# A nanobody against L-dopachrome isomerase

Target, L-dopachrome isomerase from Multicrustacea: MPQLEISTNIPKEKVTSDIILTLSKELTAAVGKPEQYITVRVLPDQLMSFGGTLEPCATAHIMSIGKLGIEENKAIAAKIFSAVEKLLGIPNDRMYILFNDQPSSNVGFKGTTFHQILGR

Starting nanobody: QVQLVESGGGLVQPGGSLRLSCVDSRSIVKKFGMNWYRQAPGKERELVAALRRKGLEWYADSVKGRFTISRDNAKNTVYLQMRDLKPEDTAVYYCNLFSGSRRSPDPWGQGTQVTVSS

In silico complex, binder last:
Amino acid sequence: MPQLEISTNIPKEKVTSDIILTLSKELTAAVGKPEQYITVRVLPDQLMSFGGTLEPCATAHIMSIGKLGIEENKAIAAKIFSAVEKLLGIPNDRMYILFNDQPSSNVGFKGTTFHQILGR
Amino acid sequence: QVQLVESGGGLVQPGGSLRLSCVDSRSIVKKFGMNWYRQAPGKERELVAALRRKGLEWYADSVKGRFTISRDNAKNTVYLQMRDLKPEDTAVYYCNLFSGSRRSPDPWGQGTQVTVSS
């Protein structure tokens, strides 16, 4: 159920399929949940700025049911900032990551919520 | 608009080496870094190696340990040193960067052909 969404001014033709799949593996390793529940989306070609300039930048959202505590988020951020800079060329001082820790009742899957799926 | 020119491709035997060059006549690569991509016939273009503004290097798993990226700022040139070449490395190789412009991304050059044949 972890999700990574990145909105960026990087052009679409620079975001290849292998980059998406590599980010999926990085998020898997960072959060420690099975990749089969992970989704990654990159929204390229966005009109956006950071610090008053149009140089490469991004905003990112990471959602998960649990595993987003204070220390966990620091470790996840370090890994995701590094992966995004390597793969997309966005410097770590030109991206924000918003962490959304969600209760199992707020995430739907397979026609129901994870509250039911996890026996809660 | 940045124009990057690739060179150094050729025909080599398996196990051989080549060094590709990417010349940045406008000296922008040191500000943004650059990528090496490759595209084999009938396949998507894939990211092979990257060099970032702080010297951070990245390599695709398929080439890690065999390819090395480096920069000569005095010559405005980035190199891709390819060693232990394999037939699956056969592709057109492109260098490209991202300038952050939403109006017109930097255009792709013609690339340089690398052919690894037994």

The site on the target spans Asn9 to Thr22, Asp45, Leu54 to Pro56, and Glu85 to Asp93, with both helices and loops. The nanobody meets it through its framework and its CDR loops. Numbering runs sequentially along each chain and follows no antibody scheme.

All structures and binding changes here come from computer prediction, with no laboratory measurement. Every swap is in the nanobody, and each design is compared with the parent sequence, the best one so far.

## The CDR loops around the site

Q: What happens with p.Gly33Gln in CDR1 and p.Gly100Tyr in CDR3?

A: Predicted affinity falls. In the parent sequence, Gly33 has no stable contact, while Gly100 grazes target Asn9, Leu54 and Glu55. The variant cannot be placed reliably on the target. Glycine allows tight turns and close approach, so either larger side chain might interfere.

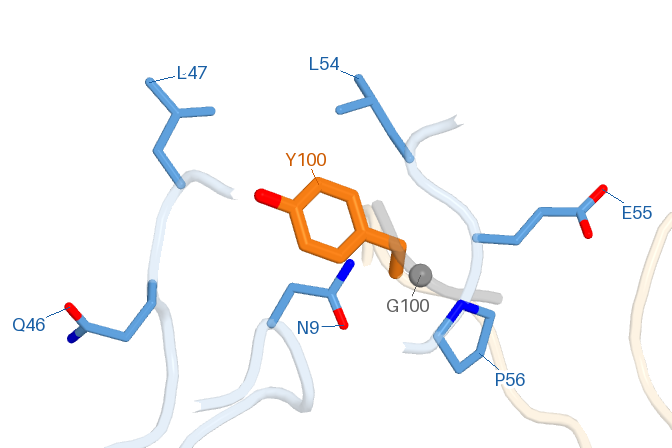
p.Gly100Tyr near target Asn9, Leu54 and Glu55, with the old side chain gray, the new one orange and target residues blue. Each close-up shows one of several predicted models, with close polar atoms joined by dashes; only those that persist from model to model count as bonds in the text.

Q: How does CDR3 respond to p.Ser104Gly with p.Pro105Arg?

A: The design is predicted to bind worse. Ser104 has no lasting contact, but Pro105 rests against target Pro11 and Glu13. No dependable binding arrangement emerges for the variant. Adding glycine beside a lost proline may loosen the loop.

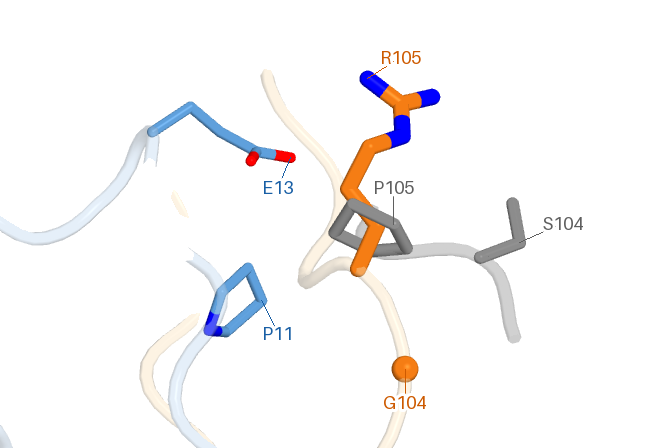
p.Pro105Arg and p.Ser104Gly, overlaid on the parent's pose, with target Pro11 and Glu13.

Q: What about p.Leu56Ile in CDR2 with p.Phe98Trp in CDR3?

A: The pair comes out behind in the prediction. Leu56 lies against target Glu85 and Lys86, and Phe98 covers target Asn9, Ile10, Pro11 and Pro56. Both swaps keep the chemical class, but the new complex is too uncertain to show what changes.

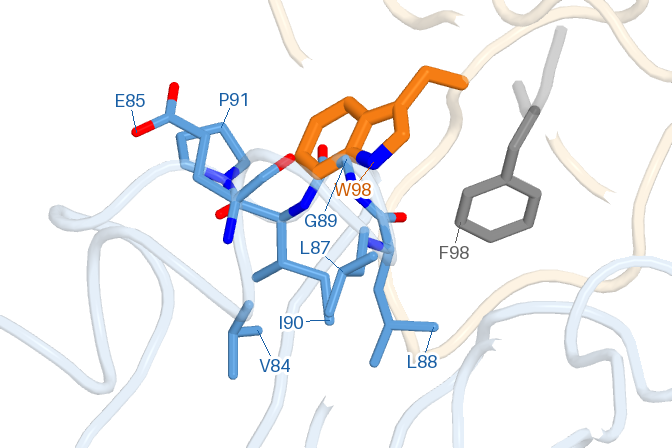
p.Phe98Trp, overlaid on the parent's pose, with target Val84, Glu85 and Leu87 to Pro91.

Q: How does p.Leu56Phe fare alongside p.Asn96Ala in CDR3?

A: These swaps are predicted to impair binding. Alanine cannot make the side-chain hydrogen bonds available to Asn96, which bonds to target Lys14. Phenylalanine also adds bulk where Leu56 meets target Glu85 and Lys86. The variant's placement is unresolved, so either could matter.

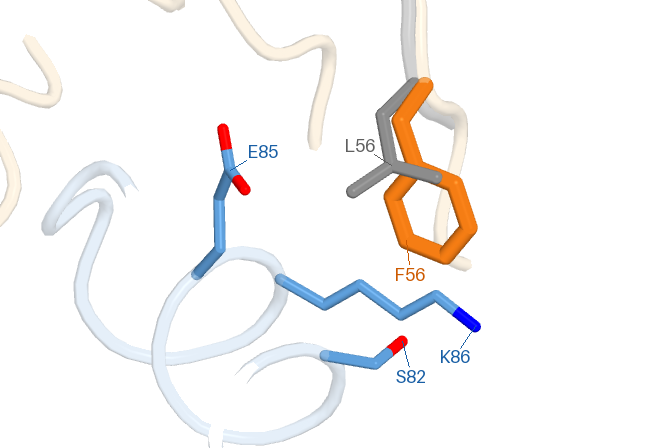
p.Leu56Phe, overlaid on the parent's pose, with target Ser82, Glu85 and Lys86.

Q: What follows from p.Arg53Ser in CDR2 with p.Pro105Arg?

A: Predicted affinity drops. Arg53 leans on target Pro91 and forms a salt bridge with target Asp93, a role for which serine lacks both length and charge. Pro105's ring also leaves target Pro11 and Glu13. The model offers no trustworthy replacement contacts.

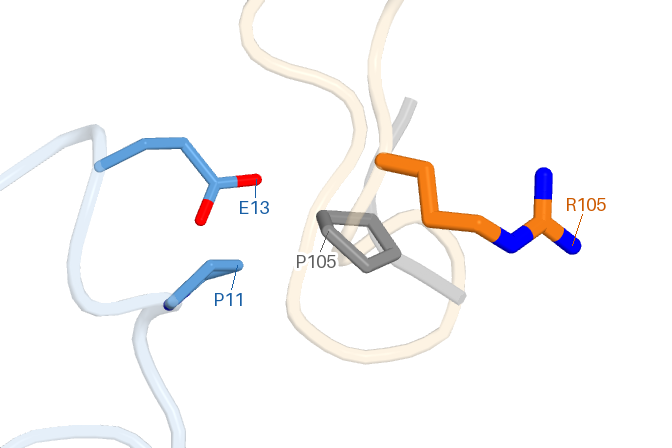
p.Pro105Arg beside target Pro11 and Glu13.

Q: What is the effect of p.Lys31Arg in CDR1 with p.Leu56Val?

A: The prediction puts this design behind the parent sequence. Lys31 forms a salt bridge with target Glu55, and arginine keeps that positive charge. The shorter valine might not reach target Glu85 and Lys86 as leucine does, but the variant's position is too doubtful to tell.

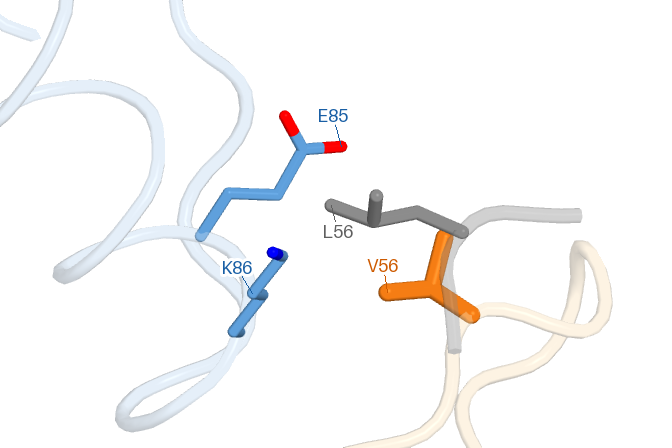
p.Leu56Val beside target Glu85 and Lys86.

Q: How do p.Ser99Arg and p.Pro105Gln, both in CDR3, perform?

A: Together they are predicted to bind worse. Ser99 has no regular partner, so arginine adds bulk and charge at an unused position. Glutamine replaces the rigid ring lying on target Pro11 and Glu13. No convincing complex is found, leaving the cause open.

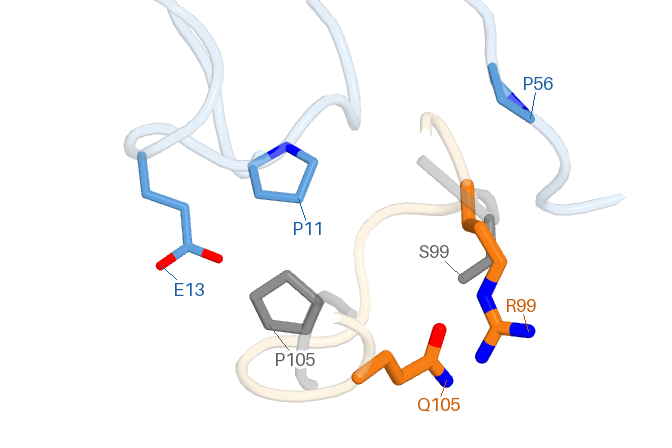
p.Pro105Gln and p.Ser99Arg with target Pro11, Glu13 and Pro56.

Q: What about p.Phe32Leu in CDR1 with p.Arg102Lys in CDR3?

A: Here predicted affinity falls. Phe32 only brushes target Glu55, while Arg102 lies against the target's Leu47. Lysine keeps the charge but loses arginine's flat end, and leucine loses an aromatic ring. Either could alter packing, though the variant gives no reliable geometry to check.

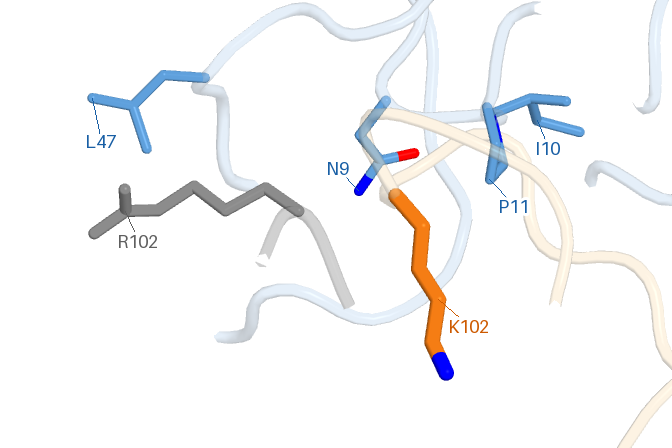
p.Arg102Lys, overlaid on the parent's pose, with target Asn9, Ile10, Pro11 and Leu47.

Q: What happens when p.Lys31Leu accompanies p.Leu56Arg?

A: The combination is predicted to impair binding. Leucine cannot keep Lys31's salt bridge with target Glu55. Arg56 puts a positive charge where leucine packs against target Glu85 and Lys86, which could attract the first and repel the second. How the variant sits remains unclear.

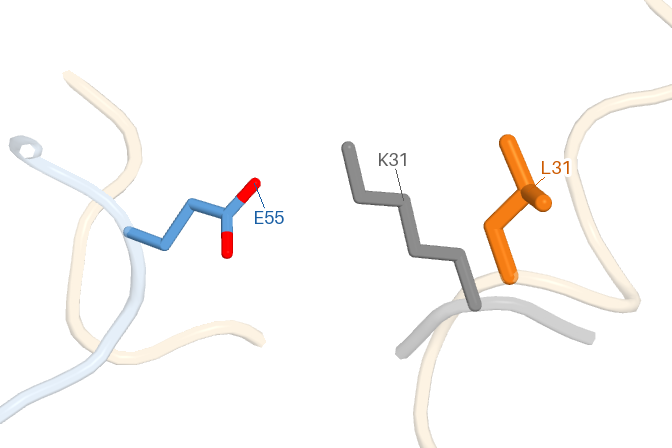
p.Lys31Leu, overlaid on the parent's pose, with target Glu55.

Q: How does p.Arg53Lys fare with p.Asp106Met in CDR3?

A: This design comes out behind in the prediction. Lysine is shorter than the arginine touching target Pro91 and Asp93. Methionine removes a negative charge from a position that grazes target Lys14. Both could cost polar interactions, but the model does not settle on a bound arrangement.

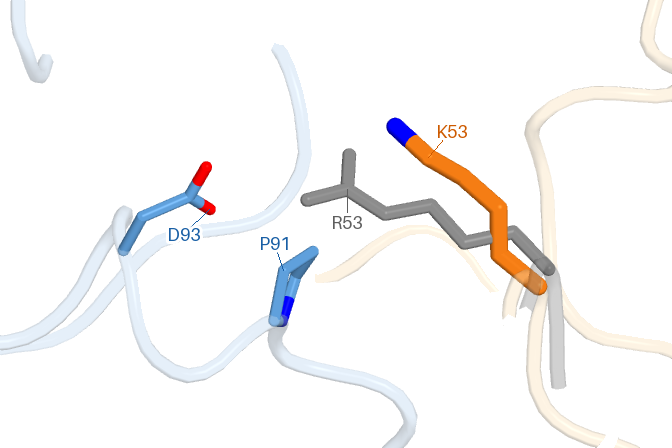
p.Arg53Lys, overlaid on the parent's pose, with target Pro91 and Asp93.

## CDR3 and the surface around target Lys14

Q: What happens when p.Phe98Trp is paired with p.Pro105Arg?

A: Predicted affinity rises, and this design becomes the parent sequence. Trp98 keeps phenylalanine's contacts with target Asn9, Ile10, Pro11 and Pro56, and its larger ring also reaches target Lys14. Arg105 gives up proline's packing and only brushes target Glu13 and Lys14.

Around that lysine, nanobody Asn96 gains packing and Asp106 gains a backbone hydrogen bond, while Leu97 loses one. Fuller enclosure of Lys14 may explain the gain. Both swaps appear earlier in losing designs with other partners, so neither earns the credit alone.

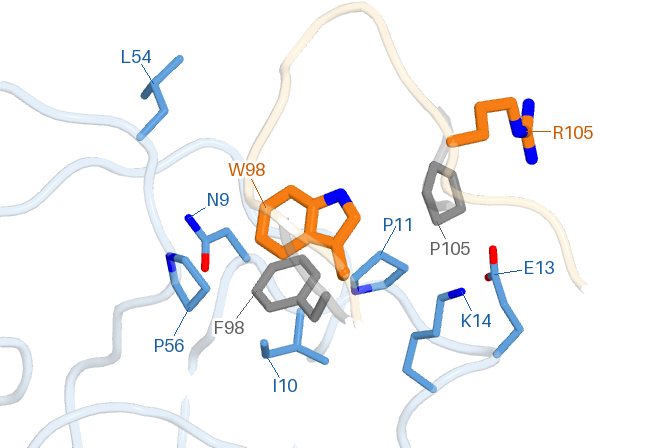
p.Phe98Trp and p.Pro105Arg with target Asn9, Ile10, Pro11, Glu13, Lys14 and Pro56.

Q: On this parent sequence, what do p.Arg53Gln and p.Asn96Tyr do?

A: They are predicted to impair binding. Tyr96 still packs against target Lys14 but loses asparagine's hydrogen bond, and nanobody Asp106 loses its backbone bond to the same lysine. Arg53 now only skims target Pro91 and Asp93, and Gln53 skims Pro91 alone. The lost hydrogen bonds seem the likelier cause.

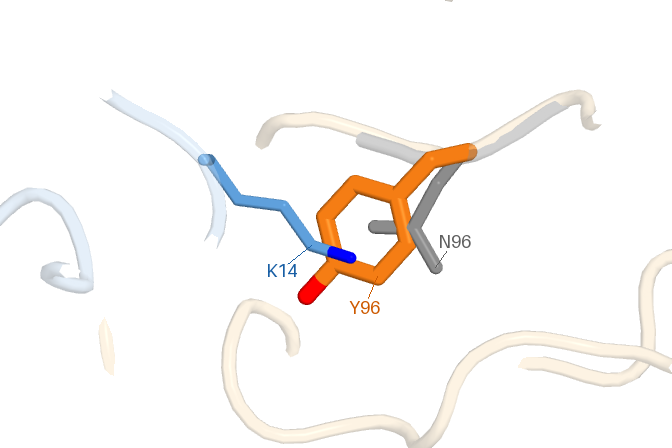
p.Asn96Tyr beside target Lys14.

## CDR2 at target Lys86 and CDR3 at target Leu54

Q: How do p.Lys54Arg and p.Leu56Ile, both in CDR2, fare?

A: The design is predicted to bind better, and both swaps are carried forward. Neither lysine nor arginine at 54 holds a stable contact in this comparison. Ile56 packs against target Lys86, whereas leucine also meets target Glu85. These contacts do not explain the gain.

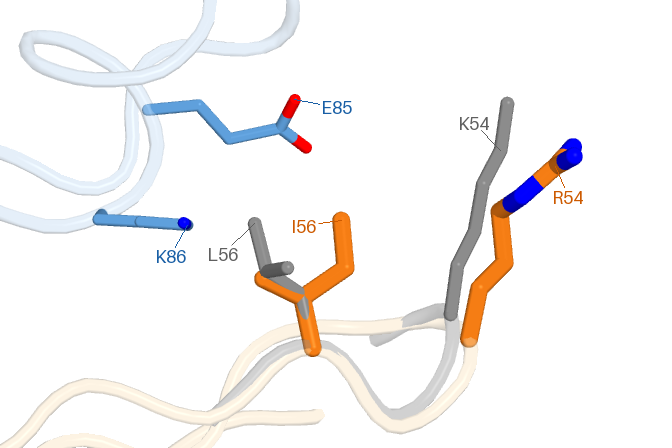
p.Leu56Ile and p.Lys54Arg with target Glu85 and Lys86.

Q: What follows from p.Arg53Lys with p.Gly100Ala?

A: Predicted affinity falls sharply. In the parent sequence, Arg53 just touches target Pro91, and Gly100 skims target Leu54, Glu55 and Pro56. The variant has no credible placement. Even a methyl group might disturb a turn built on glycine, although Lys53 could also be responsible.

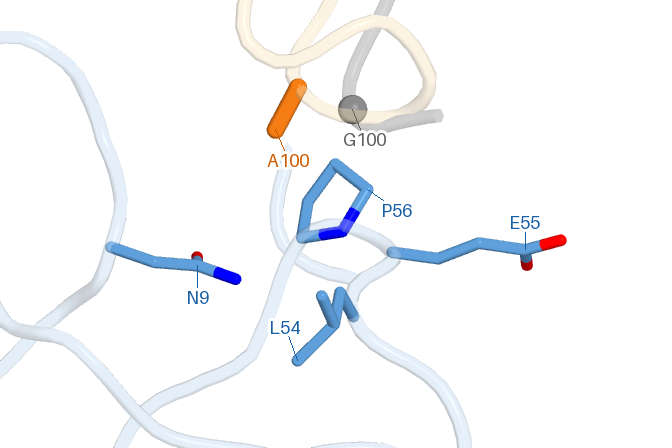
p.Gly100Ala near target Asn9, Leu54, Glu55 and Pro56.

Q: What about p.Gly100Ser with p.Arg103Val in CDR3?

A: This pair comes out far behind in the prediction. Ser100 keeps glycine's light contacts with target Leu54, Glu55 and Pro56. Arg103's long side chain lies against target Leu54, whereas valine has no lasting contact. That lost packing, or strain from replacing glycine, may account for the drop.

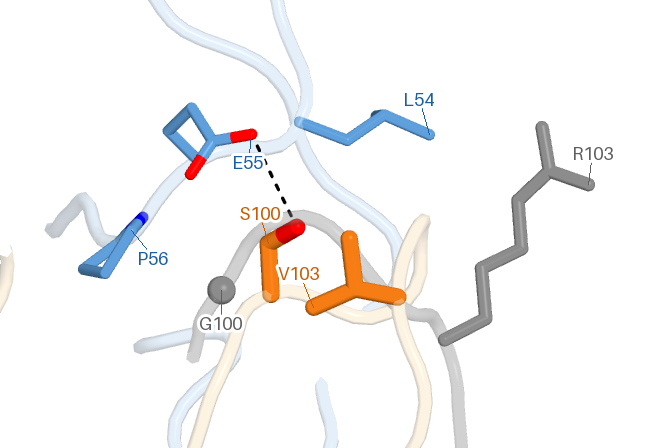
p.Gly100Ser and p.Arg103Val with target Leu54, Glu55 and Pro56.

Q: What is the effect of p.Glu57Thr with p.Trp58Tyr in CDR2?

A: The swaps are predicted to improve binding, and both are kept. Thr57 brushes target Lys86 as glutamate does, and Tyr58 preserves tryptophan's packing against target Lys86 and Leu87. Nanobody Arg53 now rests more fully on target Pro91. Smaller side chains may let CDR2 settle differently, but their effects are not separated.

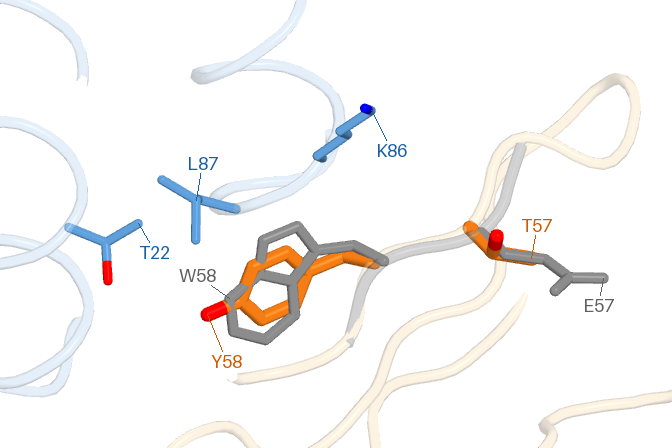
p.Trp58Tyr and p.Glu57Thr with target Thr22, Lys86 and Leu87.

## The whole interface

The best design overall carries p.Lys54Arg, p.Leu56Ile, p.Glu57Thr, p.Trp58Tyr, p.Phe98Trp and p.Pro105Arg. It is predicted to bind far better than the starting nanobody, with a confidently modelled interface.

Final nanobody: QVQLVESGGGLVQPGGSLRLSCVDSRSIVKKFGMNWYRQAPGKERELVAALRRRGITYYADSVKGRFTISRDNAKNTVYLQMRDLKPEDTAVYYCNLWSGSRRSRDPWGQGTQVTVSS

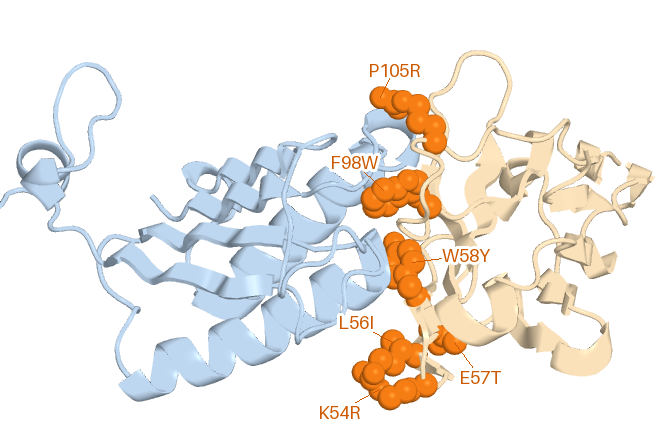
The whole final complex, with the target pale blue, the nanobody pale orange and side chains that differ from the start as orange spheres.

The final model shows salt bridges from Arg54 to target Glu85 and from Arg105 to target Glu13 and Asp45. They are absent when those swaps first enter, so their contribution is uncertain.

The predictions favor surrounding target Lys14. The nanobody does this with a small hydrogen-bonding side chain at 96, the backbone at 106, and a large aromatic ring at 98 that also covers target Asn9 to Pro11 and Pro56. Arginine at 105 suits the acidic residues nearby.

At target Glu85 to Pro91, they favor arginines at 52, 53 and 54, with Arg52 bonding to the target's backbone. A branched hydrophobic residue at 56 and an aromatic one at 58 pack around target Lys86, with threonine between them. The unchanged framework completes the interface: Tyr37 meets target Lys14 and Thr16, Glu44 bonds to target Ser17, Glu46 rests on target Asp18, and the nanobody's Leu47 packs against target Ile19 and Leu87.

The predictions disfavor designs that replace Lys31, Arg53, Asn96 or Gly100, or that shorten Arg103. All swaps are tested in pairs, so these cautions apply most firmly to the combinations tried.